The target is acylphosphatase: MSYCRATIKCYGLVQGVGYRYYCNRSALAIGLTGWVKNCSDSTVELVVEGKRNNIEIILEELKIGPSSANVTKIDIKWGEYKNEFNGFEVRF

The starting binder is a nanobody, numbered sequentially along its chain: QVQLQESGGGSVQAGGSLRLSCVASGSISSIIFTDWYRQAPGKQRELVAGITDNGRTLYGDFVKGRFTISRDNAKNTVYLQMDSLKPEDTAVYYCAAGAIFGGGIEYPYWGHGTQVTVSS

Predicted structure:
């Protein structure tokens, strides 16, 4: 299973609804590293690294989110694994 | 505000079972998920299992089907059924809740923890 990197941008009602914490707990459970943050354009951005299959799993979780969120679109940019991160964190 | 109280910890021999309980009180309608974490001495806290307000479950990779999370809405209680326990499961187990309030404010709330000890 090859290791990959993805930059992910999530659109919709995704800020102020617990979405970053949902992303963080999902990444920790699945075994991904990286970060998640709120953006000034009202989106949420993630950078994740890990096994390709595990990134596919978190993408399904990101489409759902907590019940208070309404995710309308997700953009994904795949890239090369850099082993850049030691864990997963919420950035501000 | 949300308060969480864990119970059900204790000592058990390897291969045994325990059921942990996390009772929520206060602004419980604000809770969007409830998770169990654990922390062994000298180790980082790790996610064991989680359940959303609509019943979706999530498990840490090391669980491998040995633990089951569930919720009883009538009692505002989340359970962690722990079967086939191993000495490496020895840790303090914490209940945590993600909650949001009217302004979209997000808070992780934590219980005080309950000790689980598994002897070989």

All structures and binding changes described here are computed predictions, not experimental observations.

The first trial makes Pro108→Leu in the binder's CDR3, and the variant shows a predicted gain in affinity. Proline only grazes Tyr21, on a target helix, whereas leucine rests against it, probably offering the ring more nonpolar surface. Binder Glu106 also settles against target Gly16 and Tyr21. This variant becomes the parent, the design on which mutations are made until a better one replaces it.

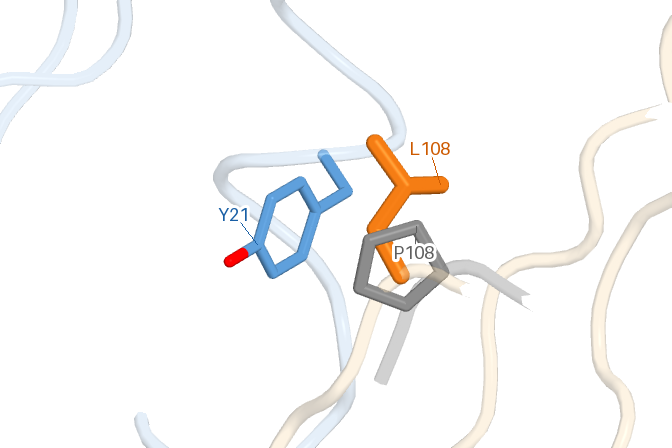
Pro108→Leu is shown beside target Tyr21, with the old side chain gray, the new one orange and the target residue blue. Dashes in these pictures mark polar contacts in a single prediction; the description keeps to bonds found in a majority of the models.

For predicted binding, Phe33→Val in CDR1 is strongly detrimental. Phenylalanine spans target Tyr21 and Arg25, while valine retains only Arg25 and seems too short to bridge them. Binder Glu106 also leaves target Gly16, and contacts gained elsewhere do not compensate.

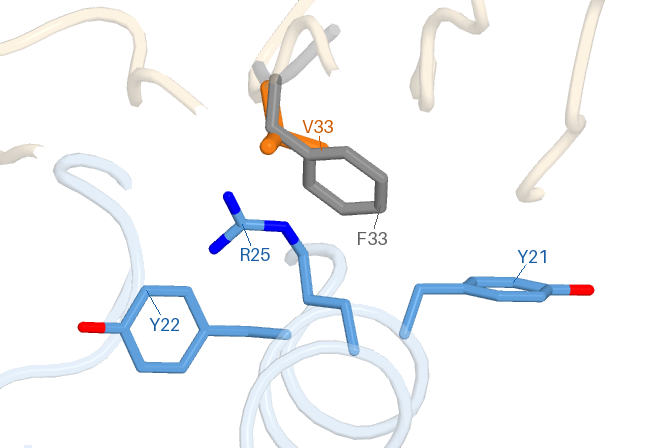
Phe33→Val is shown with target Tyr21, Tyr22 and Arg25.

Given Ile51→Asp in CDR2, modelled binding rises. Neither side chain does more than brush target Arg25, so the benefit appears indirect. Neighbouring binder Thr52 now meets target Tyr22 and hydrogen-bonds to Arg25, and the backbone of binder Asp53 bonds to target Ser67. Asp51 is carried forward.

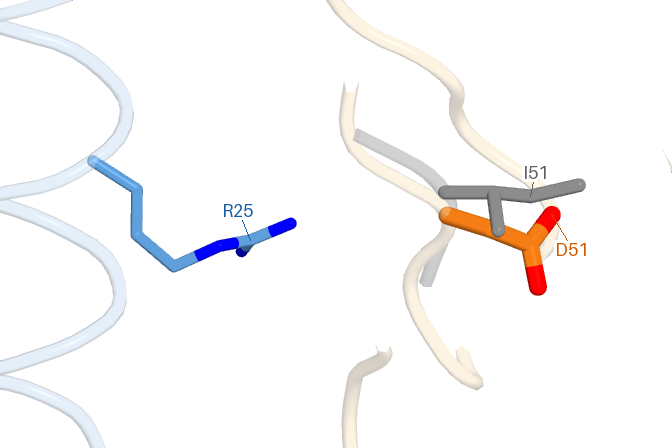
Ile51→Asp is shown with target Arg25.

Bearing Asp35→Tyr in CDR1, the binder is expected to bind far less strongly. Aspartate lies against target Arg25 and forms a salt bridge with it. The variant cannot be placed reliably on the target, but a bulky, neutral ring would forfeit that charge pairing and might crowd the site.

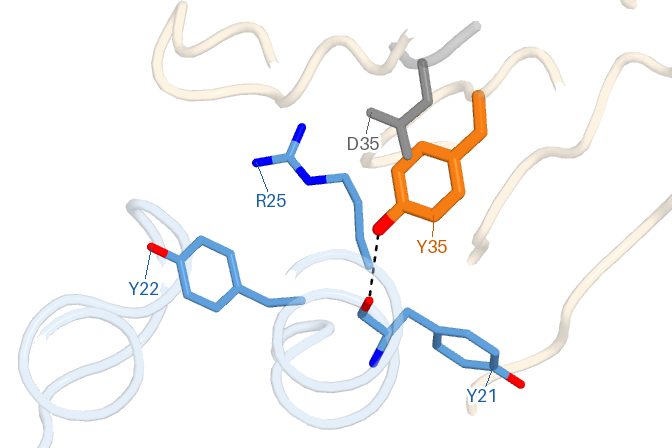
Asp35→Tyr is shown with target Tyr21, Tyr22 and Arg25.

Once Asp53→Ser and Leu58→Trp are introduced together in CDR2, the computed interaction weakens greatly. In the parent, Asp53 hydrogen-bonds to target Ser67, and Leu58 lies against target Arg25 and Ala29. The variant's binding geometry is uncertain. Either a shortened polar group or an oversized ring could be responsible, and the trial does not separate them.

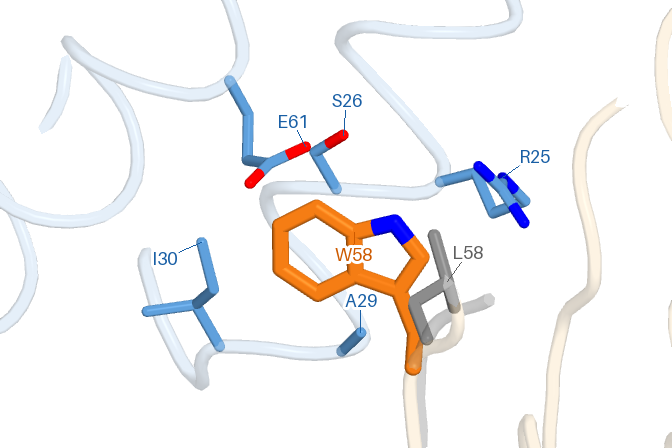
Leu58→Trp is shown with target Arg25, Ser26, Ala29, Ile30 and Glu61.

Variant Gly104→Pro, in CDR3, shows a predicted loss in affinity. Both residues skim target Gly16, and proline also brushes Arg20, while binder Leu58 loses its contact with target Arg25. Proline may restrict the loop's shape, though the local contacts offer little explanation.

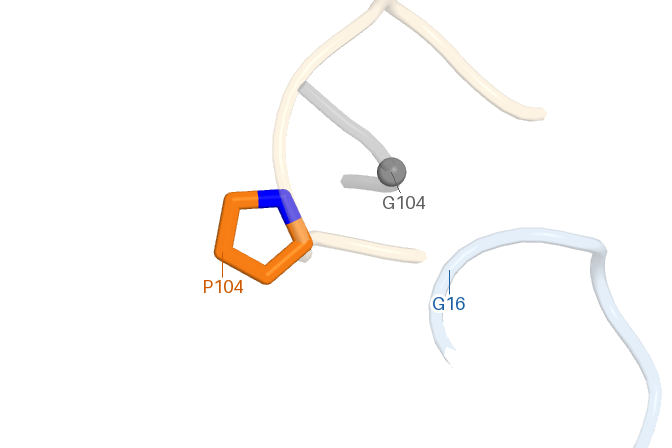
Gly104→Pro is shown near target Gly16, with the old binder superimposed on the new pose.

For modelled binding, Asp53→Asn in CDR2 is detrimental. Asparagine preserves the hydrogen bonds to target Ser67 but sits less snugly against it, and binder Ile100 gains a contact with target Gly18. Hydrogen bonding alone is apparently insufficient here, and aspartate's fit or charge may matter.

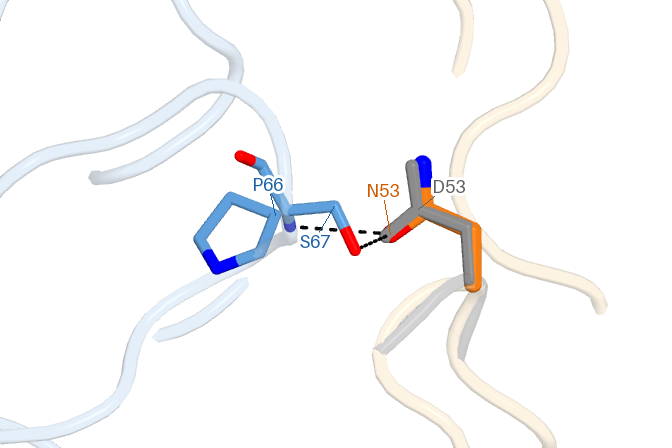
Asp53→Asn is shown with target Pro66 and Ser67.

Given Gly98→Leu in CDR3, predicted binding rises. Glycine makes no lasting contact, whereas leucine reaches target Gly18 and Tyr21, plausibly filling a gap with nonpolar surface. Binder Phe33 and Leu47 gain contacts with target Tyr22 and Leu28, respectively, although binder Ile32 leaves Gly18. Leu98 joins the parent.

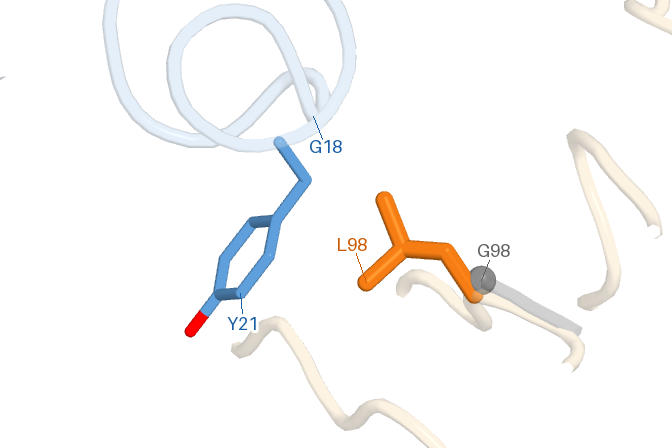
Gly98→Leu is shown with target Gly18 and Tyr21.

Bearing Ile32→Gln in CDR1, the binder is expected to bind less strongly. Isoleucine rests on target Pro66, while glutamine merely grazes Ser68, suggesting that the proline ring prefers a nonpolar partner. The backbones of binder Asp53 and Asn54 also lose their hydrogen bonds to target Ser67.

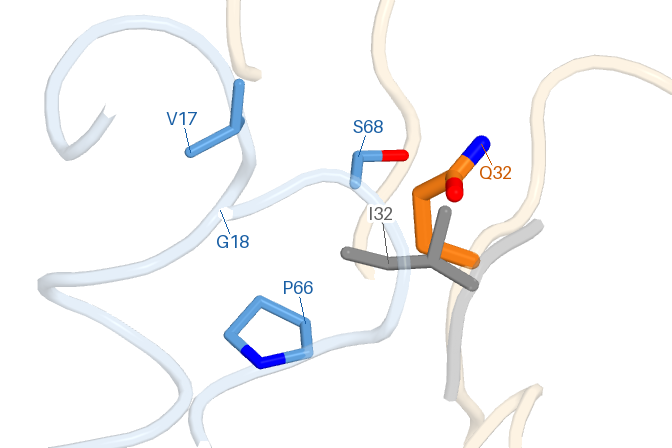
Ile32→Gln is shown with target Val17, Gly18, Pro66 and Ser68.

Once Thr34→Ser is introduced in CDR1, the computed interaction persists essentially unaltered. Both residues make only glancing contact with target Arg25, so threonine's methyl group seems to contribute little. The parent keeps Thr34.

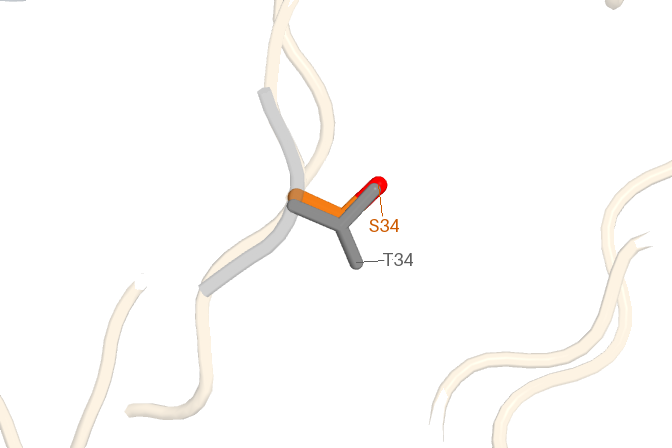
Thr34→Ser is shown with no target residue near enough to be drawn.

Variant Thr52→Arg, in CDR2, shows a predicted loss in affinity. Threonine touches target Tyr22 and hydrogen-bonds to Arg25; arginine trades these contacts for a salt bridge with target Glu61. Binder Ile32 and Leu47 also part from target Pro66 and Leu28, and the Asp53 backbone loses its bond to target Ser67. Accommodating the long side chain probably costs more than the ion pair returns.

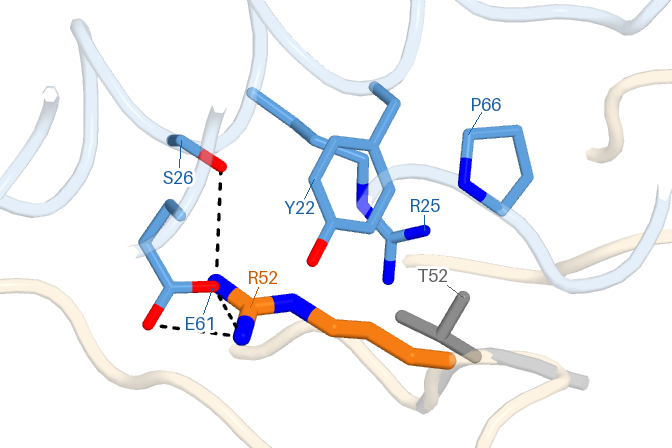
Thr52→Arg is shown with target Tyr22, Arg25, Ser26, Glu61 and Pro66.

For modelled binding, Leu98→Lys in CDR3 is highly detrimental. Lysine keeps the contact with target Tyr21 but not Gly18, and binder Glu106 no longer nestles against target Gly16 and Gly18. A likely cause is the cost of placing a charge where a hydrocarbon side chain fits.

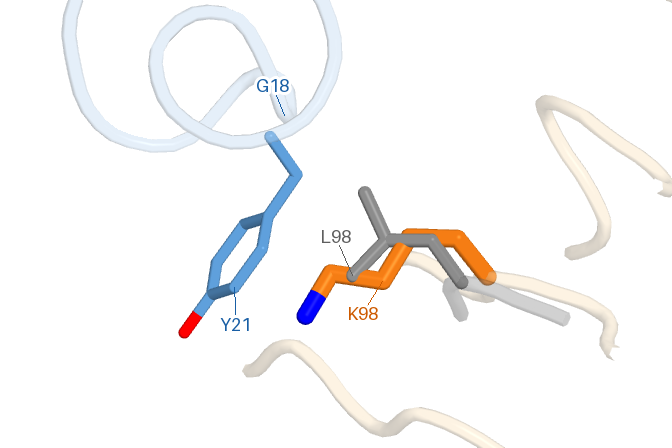
Leu98→Lys is shown with target Gly18 and Tyr21.

Given Gly50→Ala in CDR2 and Glu106→Asp in CDR3, predicted binding drops sharply. Alanine, like glycine, scarcely meets target Arg25. Aspartate retains glutamate's contacts, including the salt bridge to target Arg20 and the hydrogen bond to the Gly18 backbone, and adds a bond to the Val17 backbone. The losses lie elsewhere: the backbones of binder Asp53 and Asn54 release target Ser67, and binder Leu58 leaves Arg25. The pair may shift how the binder sits.

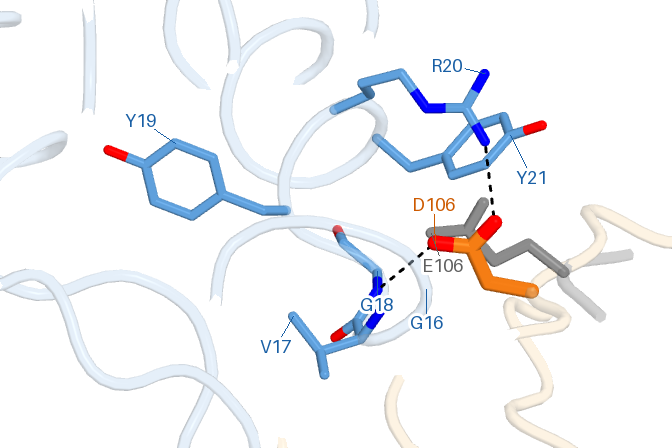
Glu106→Asp, from the double mutant, is shown with target Gly16 through Tyr21.

Bearing Gly50→Asp, the binder is expected to bind less strongly. Aspartate turns a marginal contact with target Arg25 into a close one with a salt bridge, but binder Thr52 loses its hydrogen bond to that arginine. Binder Ile32 also leaves target Pro66, and the Asn54 backbone releases target Ser67. A side chain at position 50 seems to disturb its neighbours, even when its charge is complementary.

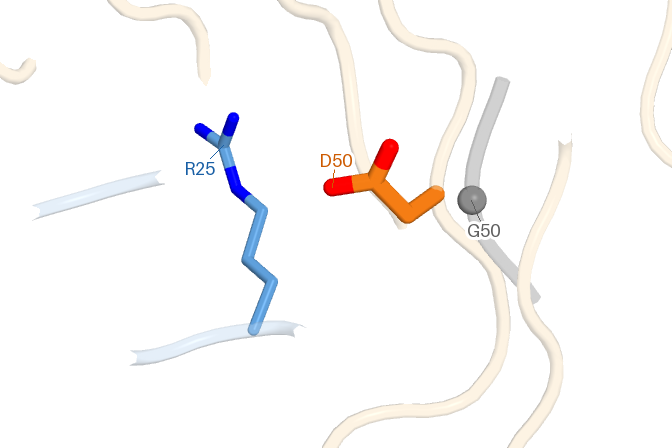
Gly50→Asp is shown with target Arg25.

Once Glu106→Asp is introduced alone, the computed interaction weakens. Local contacts again survive, but binder Thr52 disengages from target Tyr22 and Arg25, and the Asp53 backbone from target Ser67. The shorter acid may hold its partners only by pulling the binder out of position. The loss is smaller than with Gly50→Ala included, suggesting that alanine adds a cost in that pairing.

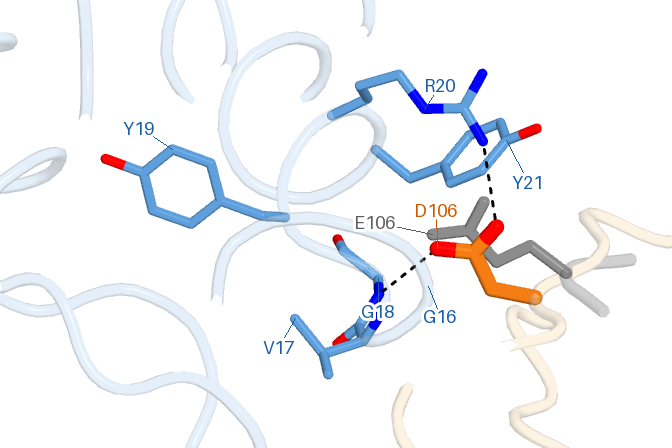
Glu106→Asp alone is shown with target Gly16 through Tyr21.

The variant combining Phe33→Met in CDR1 with Thr52→Ser in CDR2 shows a predicted gain in affinity. Methionine covers target Tyr21, Tyr22 and Arg25, as phenylalanine does. Serine gives up threonine's hydrogen bond and only brushes target Tyr22, Arg25 and Pro66. Flexible methionine beside a smaller neighbour may fit more easily, but the contacts do not explain the gain, and neither mutation can be credited alone. Both enter the parent.

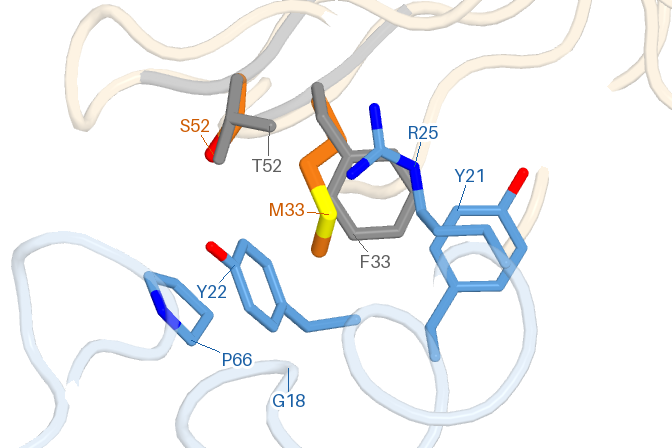
Phe33→Met and Thr52→Ser are shown with target Gly18, Tyr21, Tyr22, Arg25 and Pro66.

For modelled binding, Leu98→Ile in CDR3 is about neutral. Isoleucine holds target Tyr21 and loses Gly18, just as lysine does, which supports charge as the source of lysine's penalty. Leu98 stays.

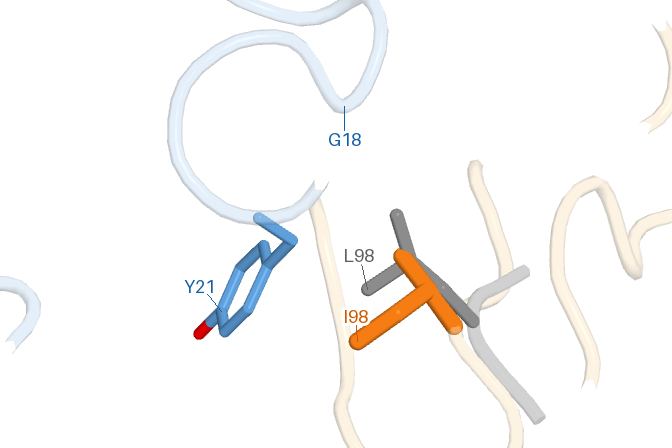
Leu98→Ile is shown with target Gly18 and Tyr21.

Given Ile100→Leu in CDR3, predicted binding stays roughly level. Either isomer leans on target Val17, so this nonpolar contact appears indifferent to where the chain branches. The parent retains Ile100.

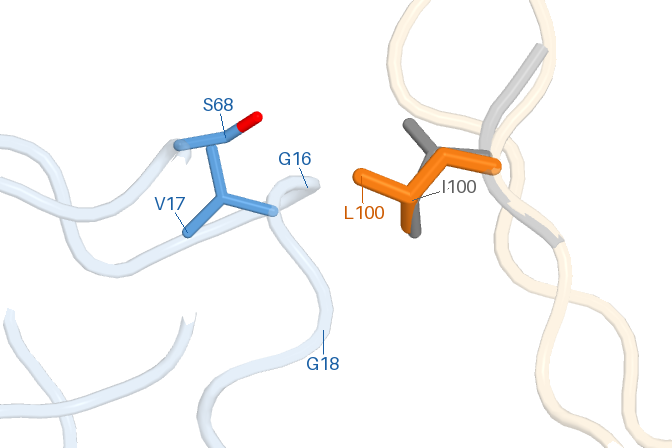
Ile100→Leu is shown with target Gly16, Val17, Gly18 and Ser68.

Bearing Gly104→Ser and Leu108→Ile in CDR3, the binder is expected to bind with much the same strength. Serine meets target Gly16 more fully than glycine does, isoleucine preserves the contact with target Tyr21, and binder Leu58 gains target Ser26. The added contacts bring no evident net benefit, and neither mutation is kept.

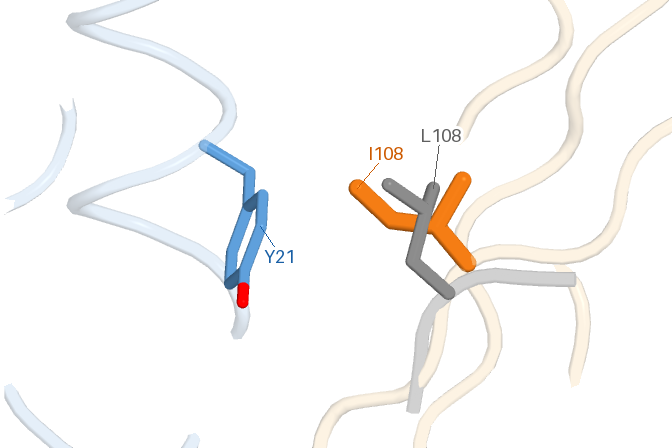
Leu108→Ile is shown with target Tyr21.

The best design carries Phe33→Met, Ile51→Asp, Thr52→Ser, Gly98→Leu and Pro108→Leu. Its interface is modelled with confidence, and it is predicted to bind far better than the starting nanobody.

Its sequence is: QVQLQESGGGSVQAGGSLRLSCVASGSISSIIMTDWYRQAPGKQRELVAGDSDNGRTLYGDFVKGRFTISRDNAKNTVYLQMDSLKPEDTAVYYCAALAIFGGGIEYLYWGHGTQVTVSS

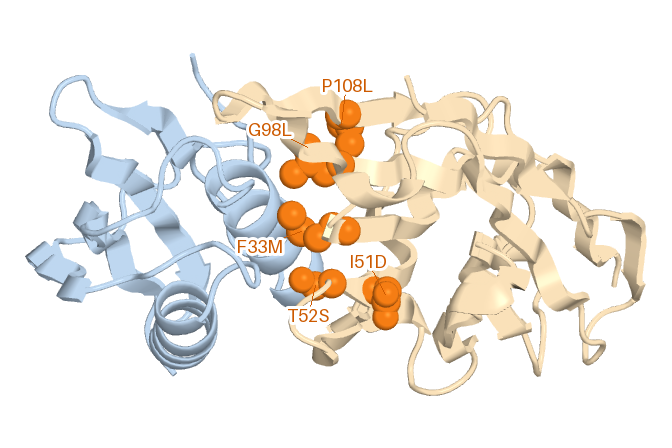
The final complex is shown with the target pale blue, the binder pale orange and the side chains that differ from the start as orange spheres.

Against this target, the predictions favor nonpolar cover around helical Tyr21. On the binder, that means leucine or isoleucine at 98 and 108, and a side chain at 33 long enough to span target Tyr21 and Arg25, such as methionine or phenylalanine. Aliphatic residues extend this surface: binder Ile32 on target Pro66, Ile100 on target Val17, Leu47 on target Leu28 and Ala29, and Leu58 on target Arg25 and Ala29.

The favored polar contacts pair binder Asp35, Arg56 and Glu106 with target Arg25, Glu61 and Arg20, respectively. Glu106 also hydrogen-bonds to the target backbone at Val17 and Gly18, while binder Asp53 and Asn54 hold the loop around target Ser67. In support, the binder does best with glycine at 50, aspartate at 51 and a small hydroxyl residue at 52.

The predictions disfavor a short side chain at binder position 33, a bulky neutral one at 35, a polar one at 32, positive charge at 98 and proline at 104. Even conservative changes to Asp53 and Glu106 carry a cost, and new salt bridges from 50 or 52 are best avoided when they displace established contacts.